# Reshaping a minibinder for a winged helix-turn-helix protein

The target was a winged helix-turn-helix DNA-binding protein from Natranaerovirga.

Target sequence: MDRELQILSLIEENGQITQRELSKETGLALGTINNALQKLIYEGFINVVQENPRSINYLITIKGKVYKAKCYSNLIETSYDIITSFKSDIKECINTLIIEGKNNILLYGEQNNIFRLVKMNLIEASRVHKIDYKVINELPKHIDSNTIVLIWHAQMDKKVIKKEGIYNILLDWDRHQKNRVTSAL

Starting binder sequence: SDFALEAILFAFAASGASKKGNKKEQVDFLQRIIKLLKKRNGGDEEVKKVISDLELLAFLIRFRKN

The predicted pose of the binder on its target:
């Protein structure tokens, strides 16, 4: 599958691509390229068009385009699922914290895109609920019952390992649908 | 818009980086696209949204499997 899709894509970009060029681009042996092309022709995914003895064109068919689109659709959906599931988890996390009575949210970590997403959702939530947030540079020694520290780092430093009142949104998203009820840890 | 993000995700899916399952190649490809979009981001809010989503995608791909 991967081999055929790669060849179809190269042919769509350059219908005059030679078998030798396909071998170079794919890293496959020339005989393997020839066999794959014959299979693609047999399955109706490409046609051979020869306008003159020196010019051979491979044209992807409608059937070939549909096949290629089906193979890529899964990859596109996976990318959307990654983005949207993480955004959804941030929103769900904040909603859960509000329900649990957390009104003092401390943000500890690098101010990257995850930070901006969390901050945006907290700003939005603060317009409806009485919550405050604050960026911190050091973890507090004591975390009271209405306070939570949010982190979003992959590192396994013992100082940032799971403690009462600390919630790692990135690690919990990775475990995701398994057990959202226990994420209060 | 969603159409712009979809077009870029299609180009990402069509690239050799996504087909090999190599997380590093996937992230490197996304970072190159992000860099190009930033050069052209003369204050276009739609492009800024696309950049943000691509940066998030690249970060999450790198994280999911060590």
């Amino acid at each position: 599958m991967d081999r055929e899709l790669q060849i179809l894509s190269l042919i769509e970009e350059n219908g005059q691509i030679t078998q030798r060029e396909l071998s170079k681009e794919t890293g496959l042996a020339l005989g393997t390229i020839n066999n794959a092309l014959q299979k693609l022709i047999y399955e109706g995914f490409i046609n051979v068009v020869q306008e003159n003895p020196r010019s051979i064109n491979y044209l992807i068919t409608i059937k070939g385009k549909v096949y290629k689109a089906k193979c890529y659709s899964n990859l596109i959906e996976t990318s959307y699922d990654i983005i949207t599931s993480f955004k959804s988890d941030i929103k769900e996390c904040i909603n859960t914290l509000i329900i649990e009575g957390k009104n003092n949210i401390l943000l500890y970590g690098e101010q990257n895109n995850i930070f901006r997403l969390v901050k945006m959702n907290l700003i939005e939530a603060s317009r409806v609920h009485k919550i405050d947030y604050k960026v911190i540079n050091e973890l507090p020694k004591h975390i009271d019952s209405n306070t939570i520290v949010l982190i979003w780092h992959a590192q396994m430093d013992k100082k940032v390992i799971k403690k009462e009142g600390i919630y790692n949104i990135l690690l919990d998203w990775d475990r995701h649908q398994k057990n959202r009820v226990t994420s209060a840890l | 818009s969603d159409f712009a993000l979809e077009a870029i995700l299609f180009a990402f899916a069509a690239s050799g980086a996504s087909k090999k399952g190599n997380k590093k190649e996937q992230v490197d490809f996304l970072q190159r696209i992000i860099k190009l979009l930033k050069k052209r981001n003369g204050g276009d809010e739609e492009v800024k949204k696309v950049i943000s989503d691509l940066e998030l995608l690249a970060f999450l791909i790198r994280f999911r499997k060590n």

All structures and outcomes here were predicted by computer, and none was measured in an experiment.

## The first and third helices

E6I made predicted binding stronger. In the binder's first helix, E6 had rested against target Y80 and shared a backbone hydrogen bond with it, whereas isoleucine only grazed target I76. The benefit may have come from its neighbours: binder D2 now hydrogen-bonded to Y80, and binder L5 reached target I83. Although binder E55 lost a hydrogen bond to target N113, this became the working design.

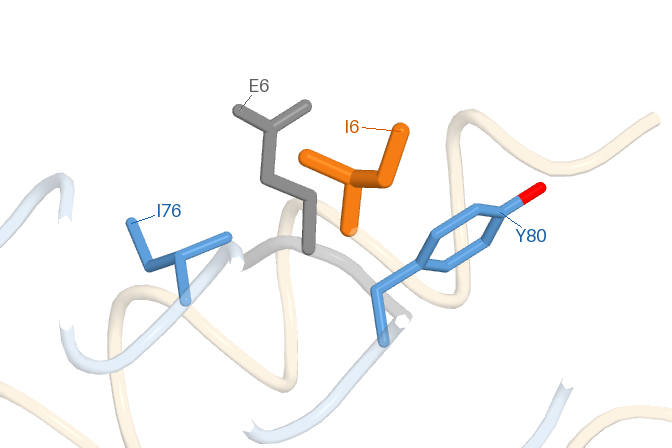
E6I beside target I76 and Y80, with the old side chain in gray, the new one in orange and target residues in blue. These views use one predicted model apiece and draw its polar contacts as dashes; a bond that most other predictions lack is treated as absent in the text.

Next came F59E/F63A, whose modelled binding was far weaker than the working design's. On the third helix, F59 had covered target I114 and L170, while F63 had lain against a patch including target A154, L170 and W173. With both rings gone, the binder could not be placed reliably. Either replacement, or their combination, could have been responsible.

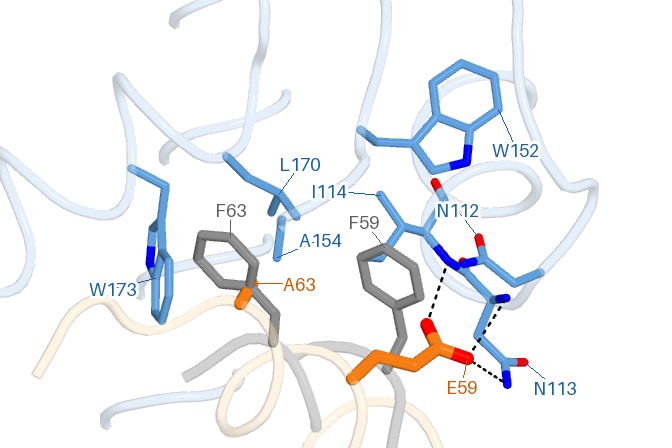
F59E/F63A with target N113, I114, A154, L170 and W173.

L9N/S18N was expected to lower affinity sharply. L9, in the first helix, had pressed against target S79 and Y80, while the loop residue S18 merely brushed target Q6. No dependable bound structure emerged. Trading a well-seated leucine for a polar amide seemed the likelier cause, though the two changes were not separated.

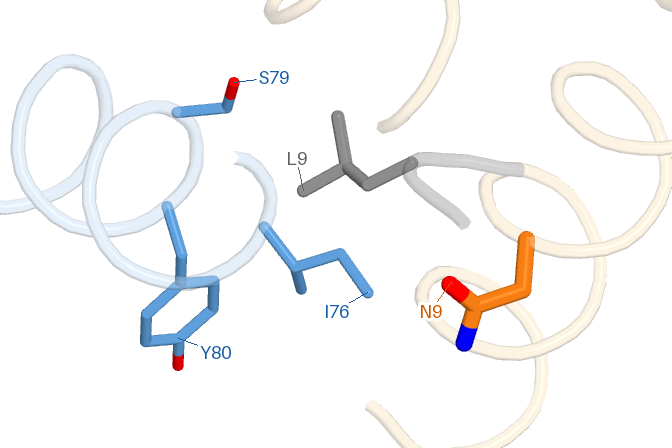
L9N overlaid on the earlier pose, near target I76, S79 and Y80.

F59H was a probable impairment, and a large one. Histidine kept a ring where phenylalanine had met target I114 and L170, but a smaller, more polar one, and the binder's placement became uncertain. It may have given up nonpolar contact without finding any compensating interaction.

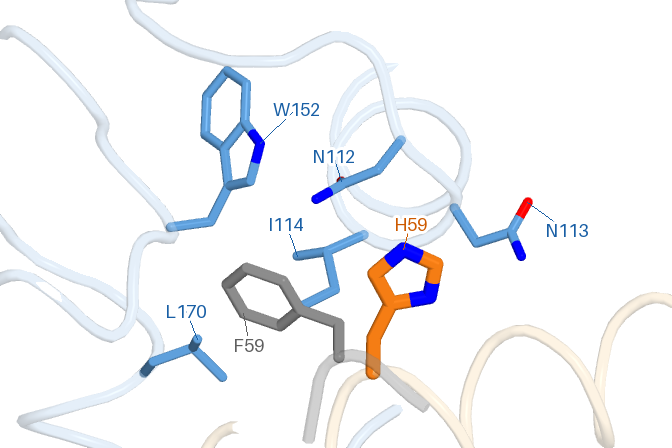
F59H among target N112, N113, I114, W152 and L170.

## The central contacts and the nearby loop

The K19F/L60M design was predicted to bind much less strongly than the working design. Loop residue K19 had no consistent partner, but L60, on the third helix, had nestled among target I82, F86 and W173. A flexible, unbranched methionine might have suited that hydrophobic cluster poorly. With no trustworthy pose, however, the new phenylalanine remained a suspect too.

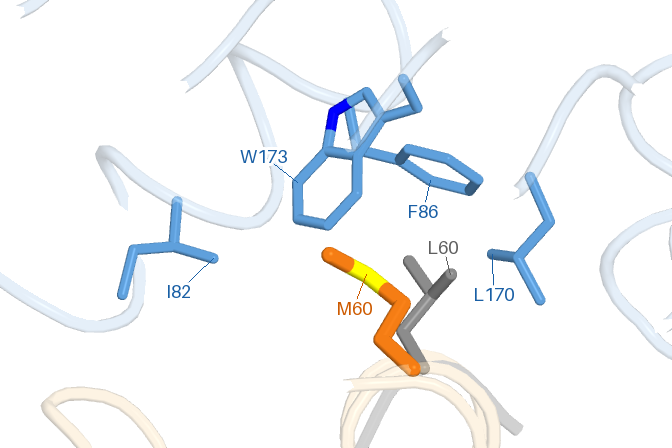
L60M with target I82, F86, L170 and W173.

A13V/L57V made computed binding far weaker. A13 in the first helix had touched target L75, and L57 in the third had spanned target S79, I82 and I83. The new complex was too uncertain to read. Valine could have crowded the first site or fallen short at the second, and it generally favors helices less than either original residue.

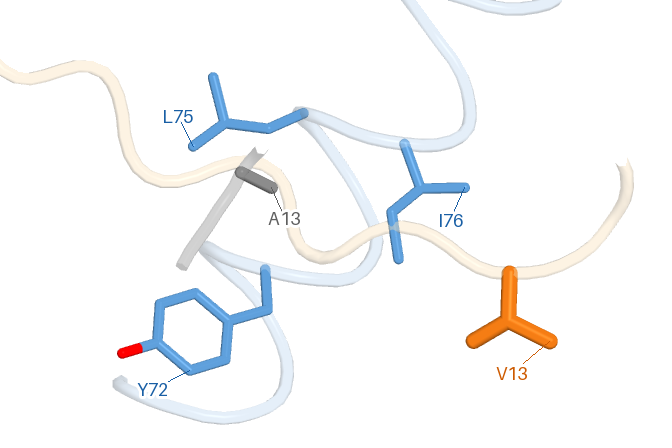
A13V overlaid on the earlier pose, beside target Y72, L75 and I76.

For A17S/I61V, predicted binding fell far below that of the working design. A17, in the loop, had only skimmed target D2 and Q6, while I61 on the third helix had leaned on target L185. Shortening I61 may have loosened that contact, but these sparse interactions did not readily explain why no clear binding mode remained.

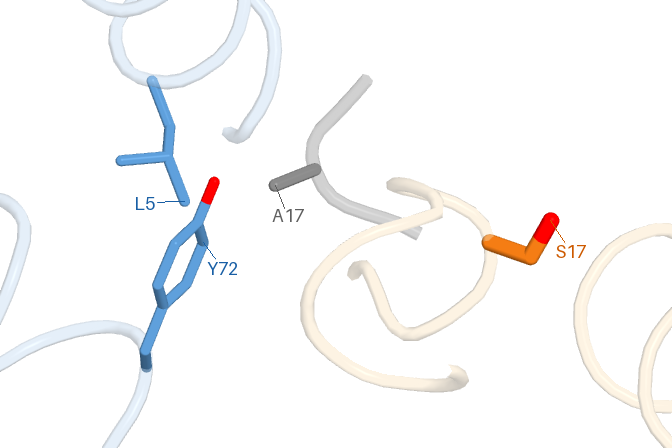
A17S overlaid on the earlier pose, near target L5 and Y72.

## The end of the third helix

F59E/R64L was expected to raise affinity, and both replacements were carried forward. Where phenylalanine had covered target I114 and L170, glutamate lay against target N112 and N113 and hydrogen-bonded to the backbone of N113 and I114. Those residues began a target helix, where exposed backbone NH groups often welcome a negative charge. Just beyond the binder's third helix, L64 kept arginine's contact with target W173 but gave up its salt bridge to target D174.

Neither replacement could claim the gain alone. Still, F59E had also appeared alongside F63A, which suggested that losing F63 had contributed to that earlier setback.

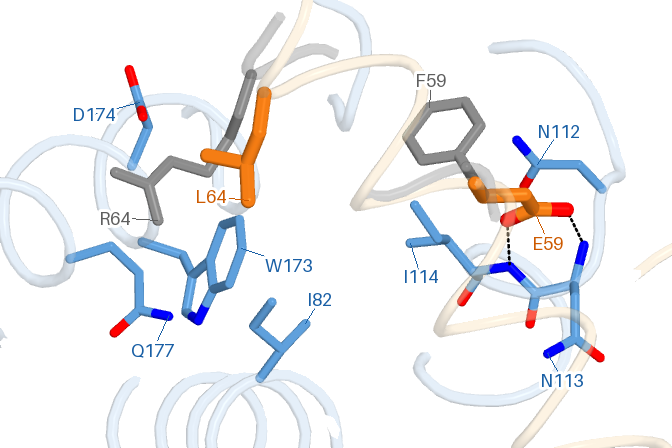
F59E/R64L with target N112, N113, I114, W173 and D174.

E59R/L64H amounted to a severe predicted impairment. Arginine reversed the charge at position 59 and could not accept the hydrogen bonds glutamate had received from the target backbone. Histidine also put a more polar group where leucine had met target W173. Either could have hurt, and there was no reliable structure to decide between them.

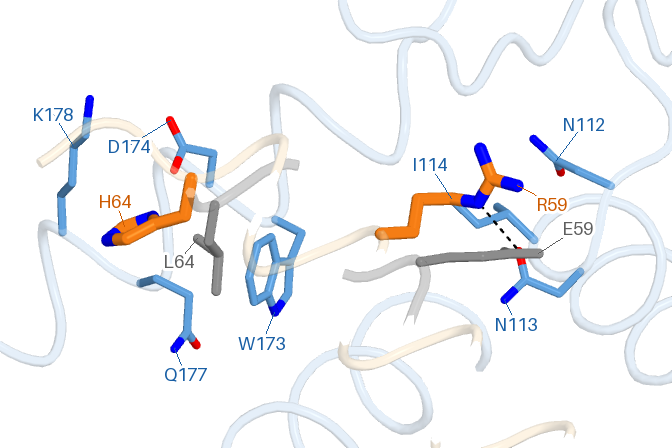
E59R/L64H near target N112, N113, I114, W173 and D174.

## Along both contact helices

The L5K/E55A design bound far less strongly than the working design in the prediction. Binder L5 had sat against target Y80 and I83, and binder E55 against target N113. The variant found no convincing position. A charged lysine plausibly disrupted the first helix's nonpolar contact, although trimming E55 from the third helix may also have mattered.

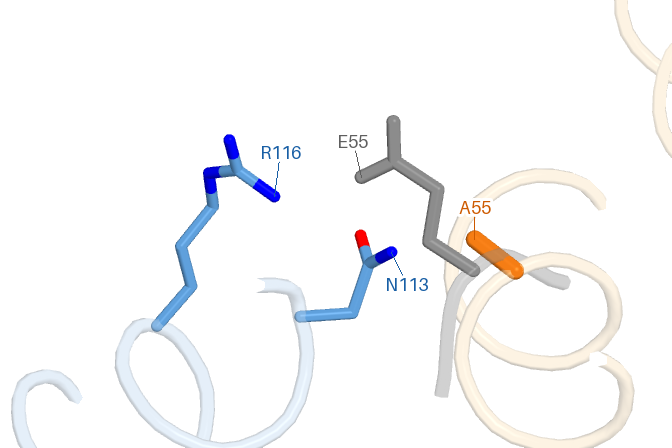
E55A beside target N113 and R116.

F10H/L60F made modelled binding much weaker. Binder F10 had contacted target I76, while binder L60 had occupied the cluster of target I82, F86 and W173. The new contacts could not be established. Added polarity at position 10 or excess bulk at 60 could have explained the loss, and the latter would fit the earlier hint that this cluster preferred leucine's shape.

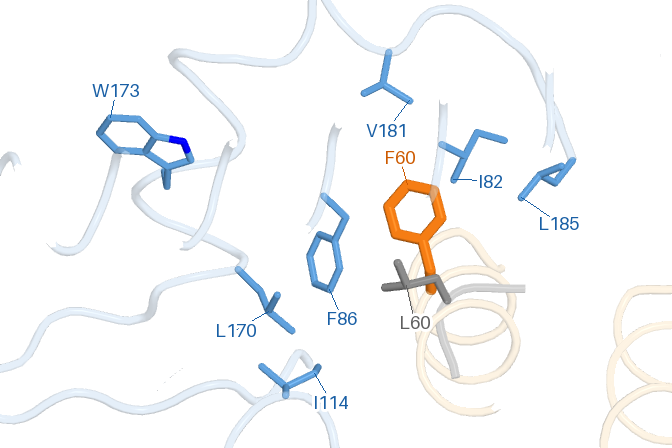
L60F among target I82, F86, I114, L170 and W173.

## The loop, the second helix and the hydrophobic face

With N22D/E25A, predicted binding was stronger, and the pair joined the working design. Neither position 22 in the loop nor 25 in the second helix held a steady target contact before or after. Nearby, however, binder K19 gained contact and a backbone hydrogen bond with target D2, and the backbones of binder G21 and target L185 formed a hydrogen bond. The replacements may have acted indirectly by repositioning the loop.

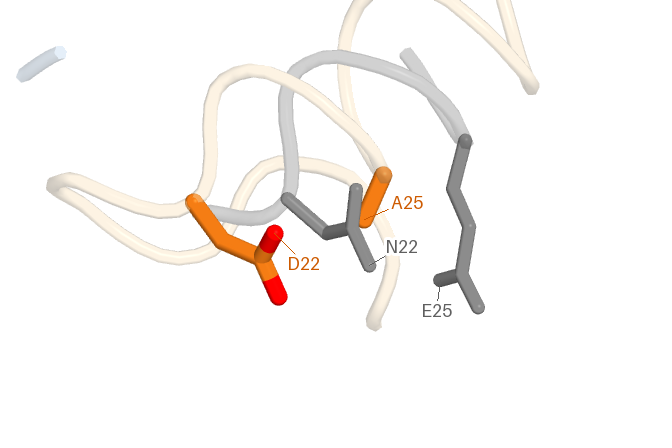
N22D/E25A, with no target residue close enough to draw.

L9G/K65A was expected to reduce affinity greatly. L9 had bridged target I76, S79 and Y80, and glycine kept none of those contacts. The binder shifted, its D2 leaving target Y80 and its L5 leaving target I83. Since position 65, near the binder's end, had no lasting partner either way, the result pointed again to L9 as an anchor.

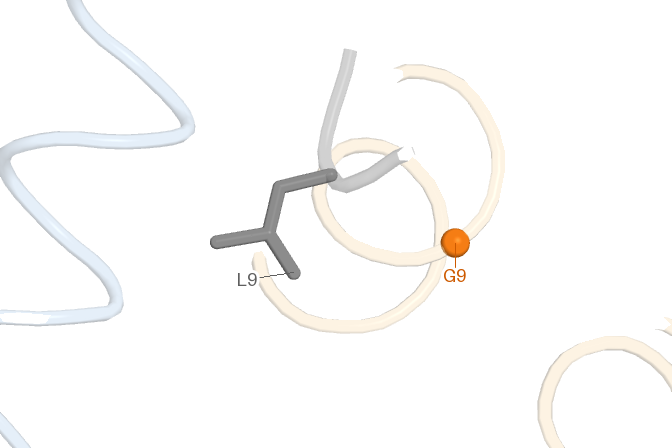
L9G with the old binder laid onto the new pose and no target residue close enough to draw.

L56I alone was a probable major impairment. This third-helix leucine had fitted against target I83, F86, K87 and L117, and isoleucine exchanged the K87 contact for one with target N113. Farther away, binder L9 lost target I76, and binder K19 lost its hydrogen bond to target D2. Isoleucine is the same size as leucine but branches nearer the backbone, so shape appeared to matter here.

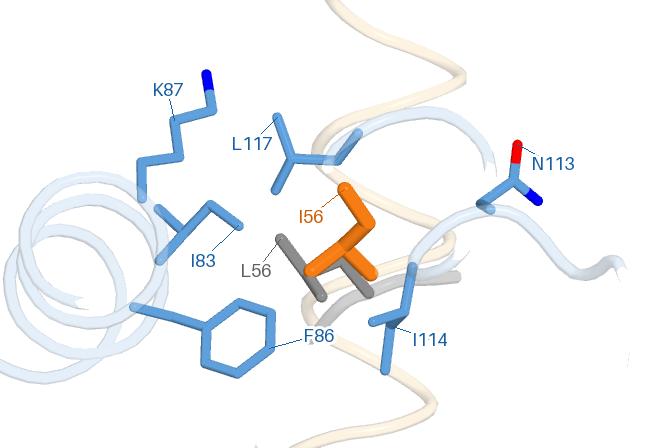
L56I among target I83, F86, K87, N113 and L117.

The D2S/L56I design was also computed to bind much less strongly than the working design. Serine lost binder D2's hydrogen bond to target Y80 and scarcely reached the ring. I56 again missed target K87, though it touched target N113 and I114. New interactions of binder I6 with target Y80 and binder E55 with target N113 apparently could not compensate.

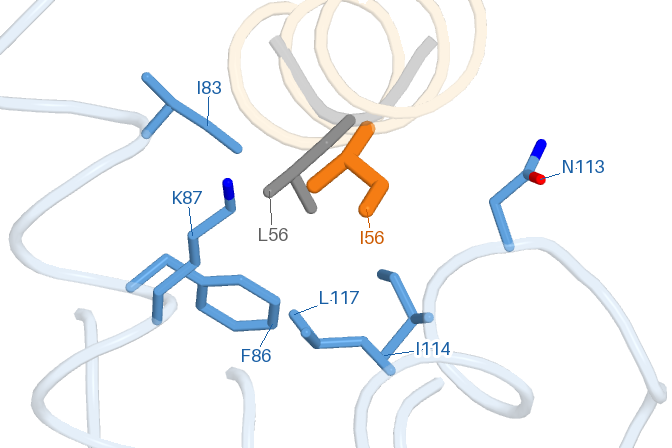
L56I with target I83, F86, K87, N113, I114 and L117.

## In and around the loop

A17L made predicted binding far weaker. Alanine at this loop position had no regular target contact in the working design, whereas leucine reached target L5 and Y72. Meanwhile, binder K19 came away from target D2. The larger side chain may have disturbed the loop's fit, and its added contacts brought no net benefit.

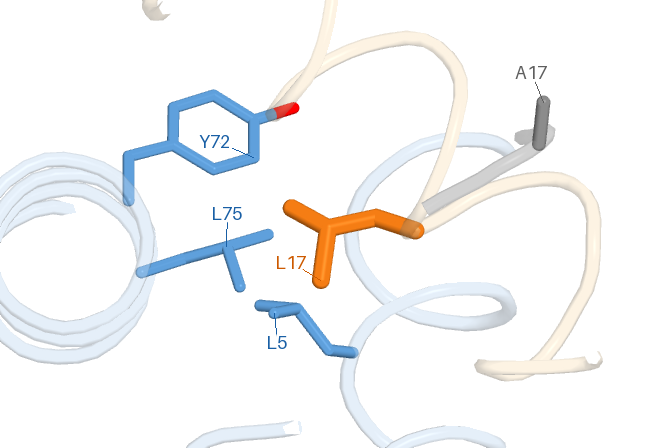
A17L with the old binder laid onto the new pose, near target L5, Y72 and L75.

For I33V, modelled binding was on par with that of the working design, which was kept unchanged. Neither side chain at this second-helix position consistently touched the target. Binder K19 lost its hydrogen bond to target D2, along with its proximity to the similarly charged target R3. Losing that bond was therefore unlikely to explain the earlier large drops by itself.

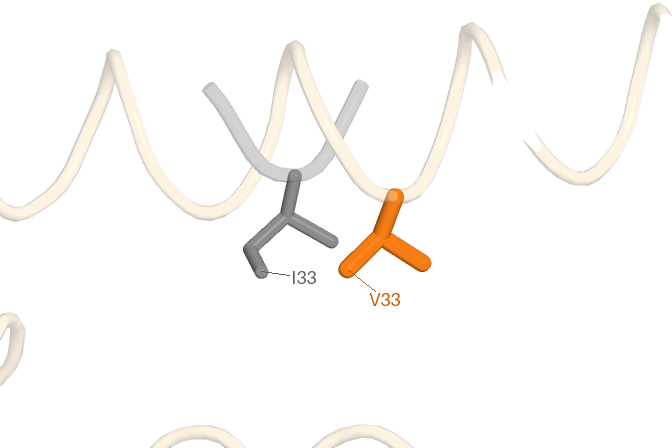
I33V, with no target residue near enough to show.

S15L/K19P was expected to lower affinity steeply. In the loop, S15 had lacked a stable partner, while K19 had lain against target D2 and shared a backbone hydrogen bond with it. No credible pose was found. Proline restricts the backbone and lacks an amide hydrogen, so it may have distorted the loop, though the new leucine could have contributed.

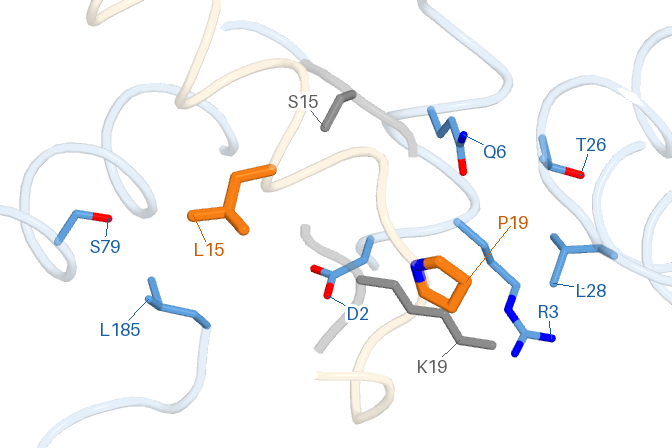
S15L/K19P with target D2, R3, Q6 and L185.

## What the target asked of a binder

The best design overall carried E6I/N22D/E25A/F59E/R64L. It was predicted to bind far better than the starting design, with a confidently modelled interface.

Final binder sequence: SDFALIAILFAFAASGASKKGDKKAQVDFLQRIIKLLKKRNGGDEEVKKVISDLELLAELIRFLKN

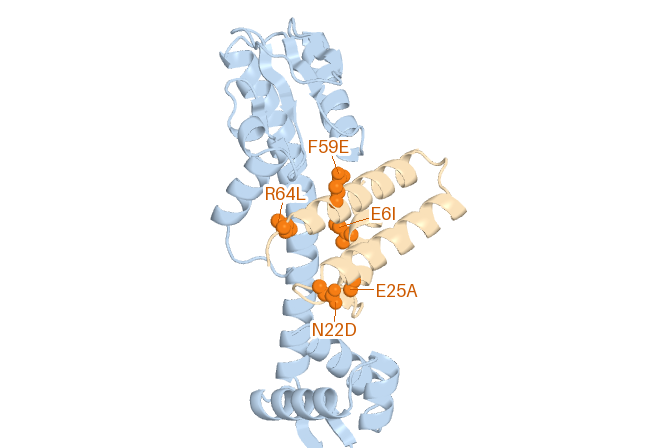
The whole final complex, with the target in pale blue, the binder in pale orange and side chains changed from the start as orange spheres.

The predictions favored a closely fitted hydrophobic face built from two helices. On the first, binder L5, L9 and F10, with the small A13 and A14, covered the target helix from Y72 to I83. On the third, binder L56, L57 and L60 met target I82, I83, F86, L117 and W173. The ring of binder F63 lay against target A154 and L170, while binder I61 and L64 extended the nonpolar surface toward target L185 and W173.

Around that face, the favored design placed acidic side chains beside specific partners: binder D2 at target Y80, D53 at target K87, and E59, introduced together with L64, at target N112 to I114. Isoleucine was preferred to glutamate at binder position 6. With D22 and A25 in place, the binder's loop made backbone hydrogen bonds to target D2 and L185.

The predictions argued against histidine at binder position 59, isoleucine at 56 and a bulky leucine at 17. Paired replacements also suggested, less directly, avoiding a small or polar residue at 9, a positive charge at 59, proline at 19, and the loss of L60 or F63. Even replacements that looked conservative could carry a large predicted cost on this target.